The binder covers a stretch of β-sheet and adjoining loops on small ribosomal subunit protein bS6 from a Chloroflexota bacterium. This surface combines aromatic and aliphatic side chains with charged arginines and glutamates, and the 94-residue minibinder meets it with its second and third helices.

Target sequence: MSAYELMYIVKPDLDDQAVQQEIEKVGQLIQTNGGQVKKVTPWGKRRLAYTVKDNREGHYVVAEFDLDQEKVQEVERVLKISDSVFRHLLVRQDEGKS

Starting binder sequence: MREKILKIFEKAKDMPILEAIDYVMNEIPDLGNEFLAKAKSKEERRRLARFFDRLHMTAFLEMVLAKRAGAKRVEVKDFIQIIDEVFLPYKEYQ

This is the structural model for those sequences.
């Protein structure tokens, strides 16, 4: 099981409750794949580098979790087809750091 | 282009890290729009958009990771490596 960090961006037109529901869904996706969510930090609505699918901003969220490397592709697959989460970046942490 | 990106991080280093994150996250799109407006071809425009998109997301995540590790300020030297790695595919294009 390895440590990962996921940044994802939720559609800007969702209200706070809907954003929280999407955060919960992402957390459940990780847990369903045998992962453990360690921390989720919403960063609020922020600009994108350029307009993506008619969005100039979105709700940024950073999630930190543990997951087996073989399950990472399934998490990324689901995120790629999500209607609400339109961008993401997944990075594996170096577990050797102390 | 590289010098203008470095100026953003040079200015951000004098801010508390939460303020630096906000500053960088707003300045990179503005700079990207400058270069996209000057693009001479569709292919150049596409490559610039991908570059600034990658730079923006990578810089955000790196600053967030640094803050979590206890950093109170952005370290410019840490971002020089990120900028150069993001920039490498464009060097090969020339």
């Amino acid at each position: 099981m390895s440590a990962y960090e996921l940044m994802y961006i939720v559609k800007p037109d969702l209200d706070d409750q809907a954003v929280q529901q999407e955060i919960e869904k992402v957390g459940q996706l990780i847990q369903t794949n045998g992962g453990q969510v360690k921390k989720v930090t919403p960063w609020g609505k922020r600009r994108l580098a350029y307009t993506v699918k008619d969005n100039r901003e979105g709700h940024y969220v950073v999630a930190e979790f543990d997951l087996d490397q073989e399950k990472v592709q399934e998490v990324e697959r689901v995120l790629k087809i999500s209607d609400s989460v339109f961008r993401h970046l997944l990075v594996r942490q170096d577990e050797g750091k102390s | 282009m590289r010098e203008k990106i470095l100026k953003i991080f040079e200015k951000a280093k004098d801010m508390p890290i939460l303020e630096a994150i906000d500053y960088v996250m707003n300045e990179i799109p503005d700079l990207g729009n400058e270069f996209l407006a000057k693009a001479k071809s569709k292919e150049e425009r596409r490559r610039l958009a991908r570059f600034f998109d990658r730079l923006h997301m990578t810089a955000f995540l790196e600053m967030v990771l640094a803050k979590r590790a206890g950093a109170k300020r952005v370290e410019v030297k840490d971002f020089i490596q990120i900028i150069d790695e993001v920039f490498l595919p464009y060097k090969e294009y020339q």

All structures and outcomes here come from computed predictions, and none is measured. Mutations always refer to the binder, and each mutant is built from, and compared with, the best design so far.

## Mutant 1: A49M

Can you tell me plainly whether A49M helps or harms predicted binding? It helps, and is carried forward. In helix 3, both the old alanine and the new methionine rest against target Y50, but the longer side chain may cover the ring better. Elsewhere, binder R68 gains a hydrogen bond to target T41, while binder M57 loses contact with target H88 and L89.

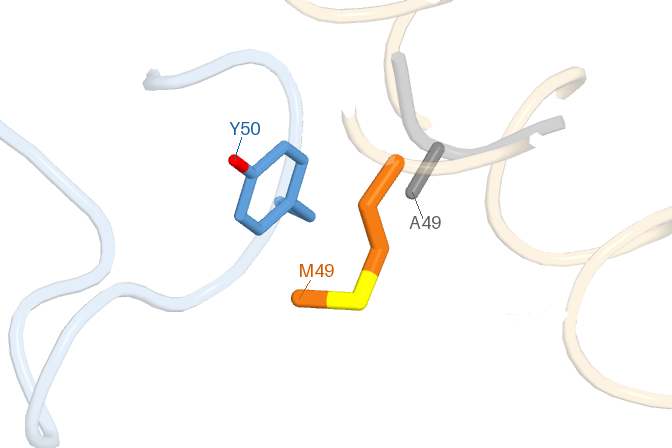
A49M beside target Y50, with the old side chain gray, the new one orange and the target residue blue. Dashes in these pictures mark polar contacts in a single prediction; the text counts only contacts that most of the models share.

## Mutant 2: L18W+V64F

Does L18W+V64F enhance modelled binding? No, it reduces it. Binder L18 in helix 2 and V64 in helix 3 both touch target W43, and V64 also meets target V62. The aromatic replacements may crowd this patch, although the mutant cannot be placed reliably and neither mutation is tested alone.

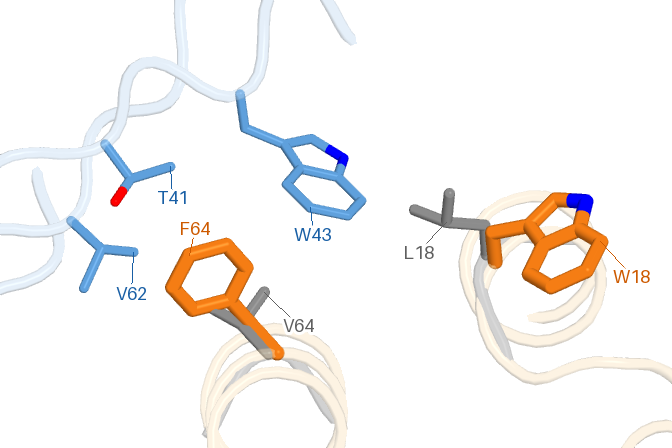
L18W+V64F with target T41, W43 and V62.

## Mutant 3: F60W+L61S

Is F60W+L61S predicted to bind worse than the best design so far? Yes, far worse. In helix 3, F60 nestles among target M7, W43, Y60 and V62, while L61 covers target M7, L89 and V91. The new contacts are uncertain. Tryptophan may overfill its site, and small, polar serine may leave hydrophobic surface bare.

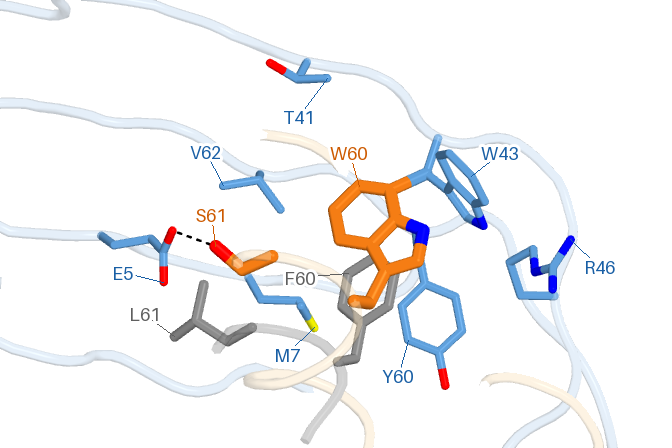
F60W+L61S with target residues including M7, W43, Y60 and V62.

## Mutant 4: M25Q+D53K

Should I expect M25Q+D53K to boost binding? No, expect a steep decline. M25 in helix 2 lies against target Y60, while D53 in helix 3 touches target Y50 and forms a salt bridge with target R87. No dependable complex emerges. Lysine plausibly repels the arginine, though the more polar glutamine could also contribute.

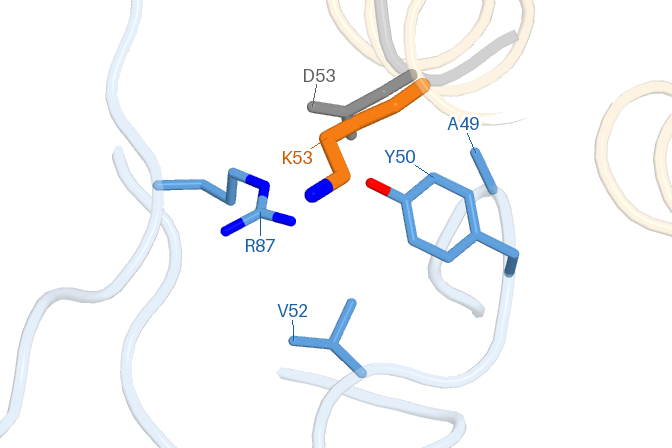
D53K laid onto the earlier design's pose, with target A49, Y50, V52 and R87.

## Mutant 5: N26Y+H56Y

Put plainly, does N26Y+H56Y help or harm computed binding? It harms it greatly. N26 in helix 2 makes a backbone hydrogen bond to target R47, and H56 in helix 3 sits against target L48 and A49. Either tyrosine might be too bulky beside this loop, but their placement is unresolved.

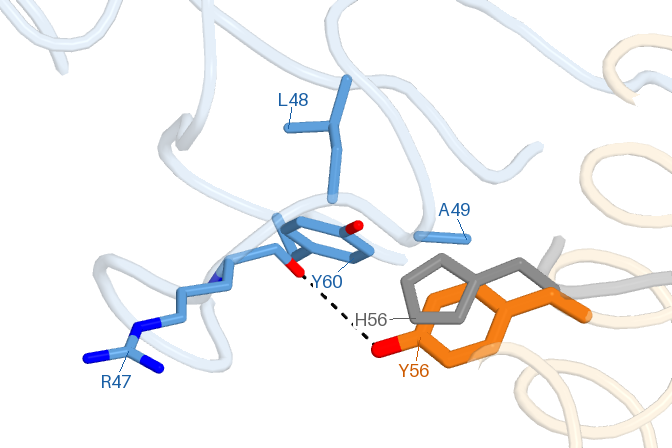
H56Y with target R47, L48, A49 and Y60.

## Mutant 6: H56F

Does H56F enhance predicted binding? No, it reduces it. The histidine adjoins target L48 and A49, while the phenylalanine's contacts are uncertain. The rings are broadly similar in size, so the loss suggests that histidine's polar nitrogens or exact shape matter, which also fits the result for N26Y+H56Y.

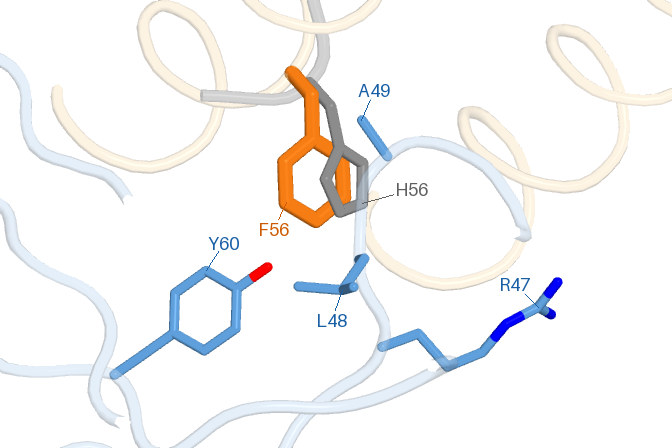
H56F with target R47, L48, A49 and Y60.

## Mutant 7: D30Y+F60W

Is modelled binding worse for D30Y+F60W than for the best design so far? Yes, much worse. D30Y removes the helix 2 charge that pairs with target R47, and F60W enlarges the ring facing the hydrophobic sheet. The resulting arrangement is unreliable. Both mutants containing F60W fare badly, but neither isolates its effect.

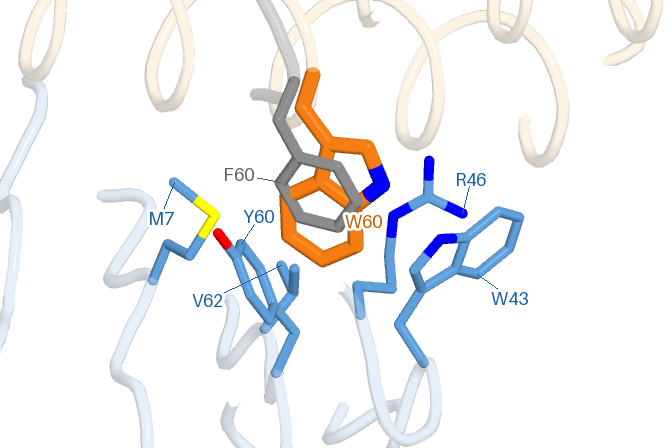
F60W with target M7, W43, R46, Y60 and V62.

## Mutant 8: N26D+T58W

Should I expect N26D+T58W to boost binding? No, expect a decline. Binder position 26 keeps its backbone hydrogen bond to target R47, and position 58 in helix 3 only grazes target L89, as either threonine or tryptophan. These unchanged contacts do not explain the loss.

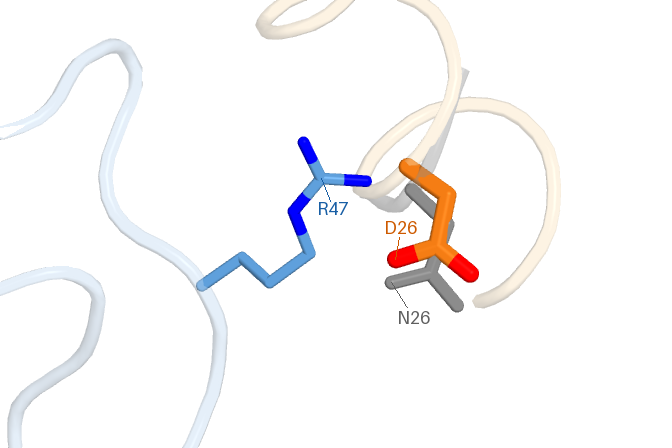
N26D with target R47.

## Mutant 9: L61F

In plain terms, does L61F help or harm predicted binding? It harms it. The binder's leucine fits against target M7, L89 and V91, whereas phenylalanine has no trustworthy placement. Both are hydrophobic, so the likely difficulty is the size or shape of the rigid ring.

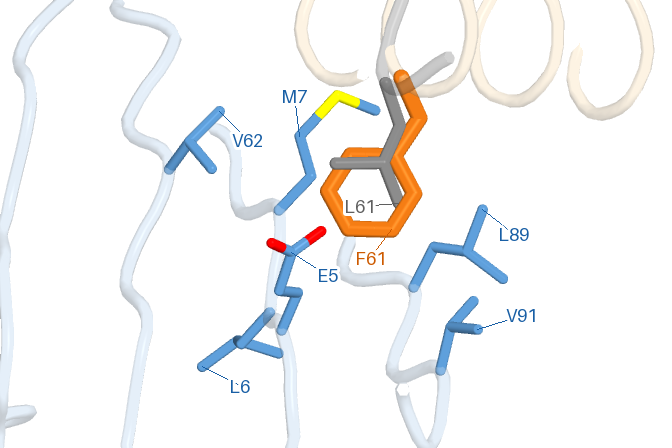
L61F with target residues including M7, L89 and V91.

## Mutant 10: N26H

Does N26H enhance computed binding? No, it reduces it sharply. The binder's asparagine bonds to target R47 through the backbone, which histidine could in principle also do. With the mutant's geometry uncertain, the contacts leave this result unexplained.

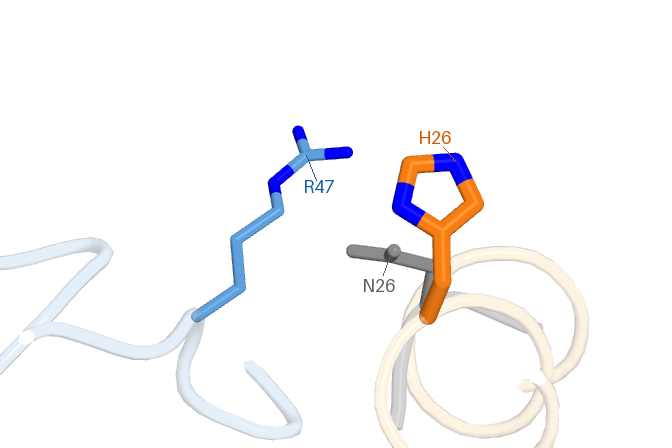
N26H with target R47.

## Mutant 11: P29N

Is P29N expected to bind worse than the best design so far? Yes, far worse. P29 in helix 2 tucks against target R47 and A49, and no clear binding mode remains without it. Proline's compact, nonpolar ring may fit the loop, or shape the helix, in a way asparagine cannot.

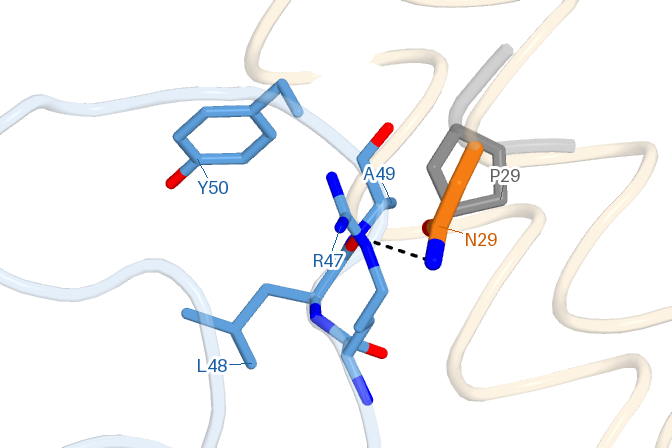
P29N with target R47, L48, A49 and Y50.

## Mutant 12: D53L

Should I expect D53L to boost binding? No, expect a large decline. Leucine cannot reproduce the aspartate's salt bridge with target R87, and whether it still meets target Y50 is unclear. Together with M25Q+D53K, this suggests that a negative charge matters here.

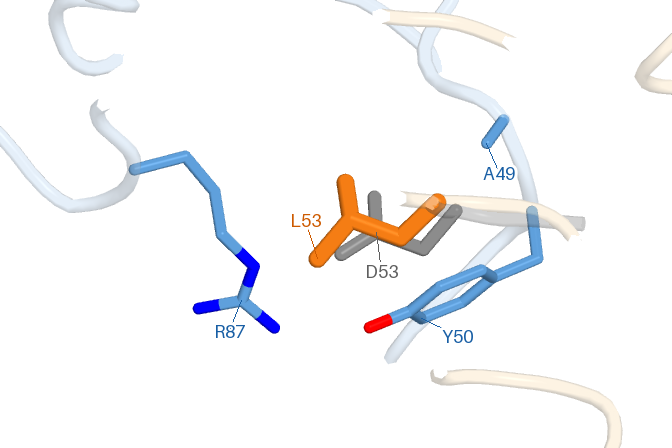
D53L with target A49, Y50 and R87.

## Mutant 13: M57Y+L61F

Can you say plainly whether M57Y+L61F helps or harms modelled binding? It harms it severely. M57 in helix 3 touches target M7 and R87, near binder L61 on the sheet, and neither replacement can be positioned with confidence. The drop exceeds that for L61F alone, so tyrosine seems to add a cost in this pairing, perhaps through crowding or a buried hydroxyl.

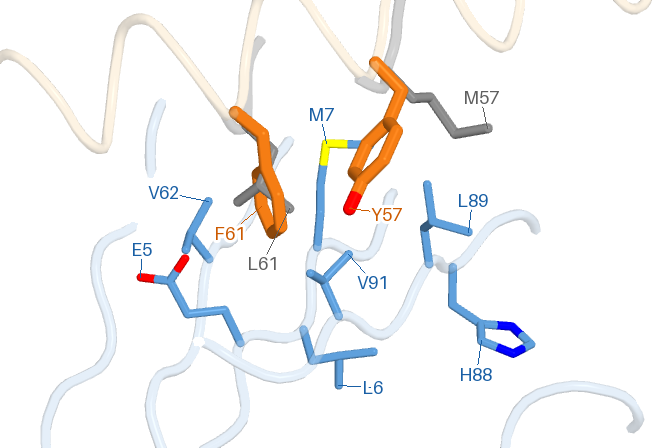
M57Y+L61F with target residues including M7, H88, L89 and V91.

## Mutant 14: D53E+Q81K

Does D53E+Q81K enhance predicted binding? Yes, it does, and both mutations are kept. Glutamate preserves the salt bridge with target R87 and the contact with target Y50, while adding a hydrogen bond to Y50 and packing against R87. Position 81 in helix 4 makes no consistent target contact before or after. The acid's longer reach is therefore the likelier explanation, though it is not tested separately.

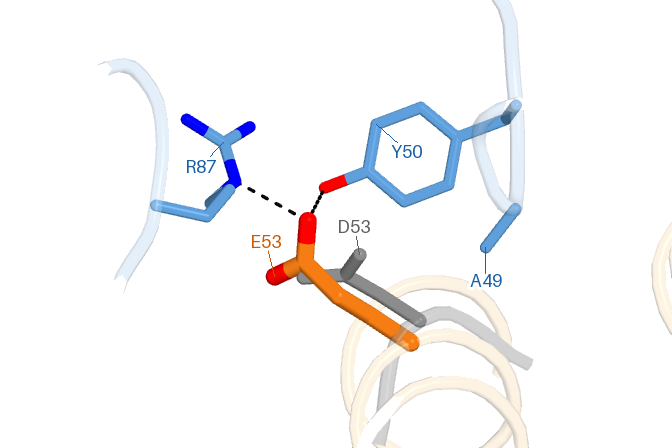
D53E with target A49, Y50 and R87.

## Mutant 15: G32T

Is G32T predicted to bind worse than the best design so far? No, it is better, and is carried forward. The glycine in helix 2 has no lasting contact with the target. Threonine rests on target A49 and hydrogen-bonds to its backbone, probably extending the binder's hold on the loop.

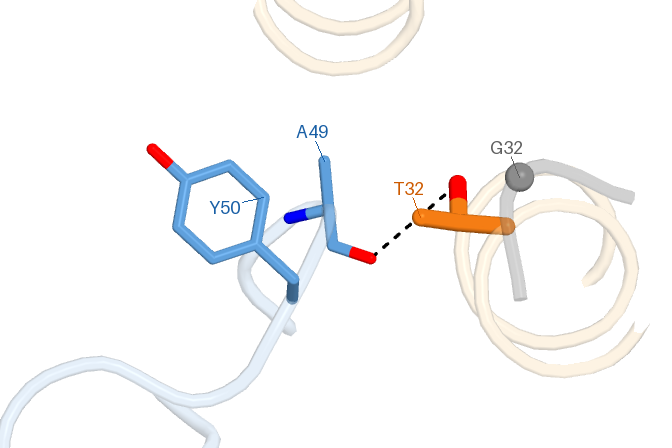
G32T with target A49 and Y50.

## Mutant 16: M57F+L65R

Should I expect M57F+L65R to boost binding? Yes, a boost is predicted, and both helix 3 mutations are kept. At this stage, binder M57 touches target M7, R87, H88 and L89. Phenylalanine retains M7 and R87 and trades the others for target I9 and Y60, suitable neighbors for a nonpolar ring. Binder L65 merely leans on target E5, whereas arginine adds a salt bridge. Either mutation, or both, could account for the gain.

Elsewhere, binder H56 exchanges a hydrogen bond to the backbone of target A49 for bonds to target Y60 and the backbone of target R47. Binder M25 gains contact with target R46, and binder V64 loses touch with target V62.

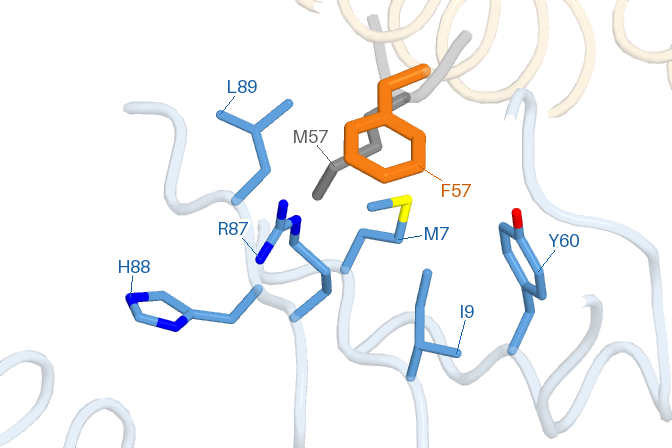
M57F with target M7, I9, Y60, R87, H88 and L89.

## What this target wants from a binder

The best design overall carries G32T+A49M+D53E+M57F+L65R+Q81K. It is predicted to bind far better than the starting design, and its interface is modelled with confidence.

Final binder sequence: MREKILKIFEKAKDMPILEAIDYVMNEIPDLTNEFLAKAKSKEERRRLMRFFERLHFTAFLEMVRAKRAGAKRVEVKDFIKIIDEVFLPYKEYQ

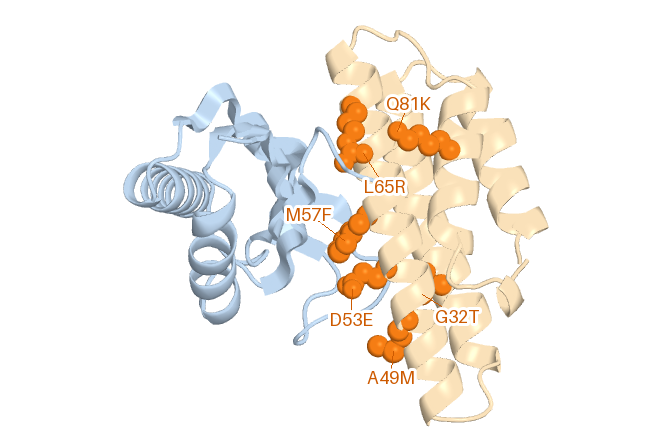
The final complex, with the target pale blue, the binder pale orange and side chains that differ from the start as orange spheres.

Over the target's sheet, the predictions favor hydrophobic side chains of matching size: phenylalanine at binder positions 57 and 60, leucine at 61, and aliphatic residues at 18, 21 and 64 around target W43. Along the loop from target R47 to Y50, they favor binder N26, P29, T32 and M49, with a hydrogen-bonding histidine at 56.

They also favor complementary charges. The best-supported case is an acid at binder position 53, apparently glutamate by preference, facing target R87. In the final model, binder D22 and D30 also pair with target R46 and R47, binder R65 with target E5, and binder R68 with target E5 and E64.

The predictions argue against removing the charge at binder position 53, replacing N26 or P29, or putting phenylalanine at 56 or 61. Larger aromatics at 18, 60 and 64 also look unfavorable, although that evidence comes only from paired mutations.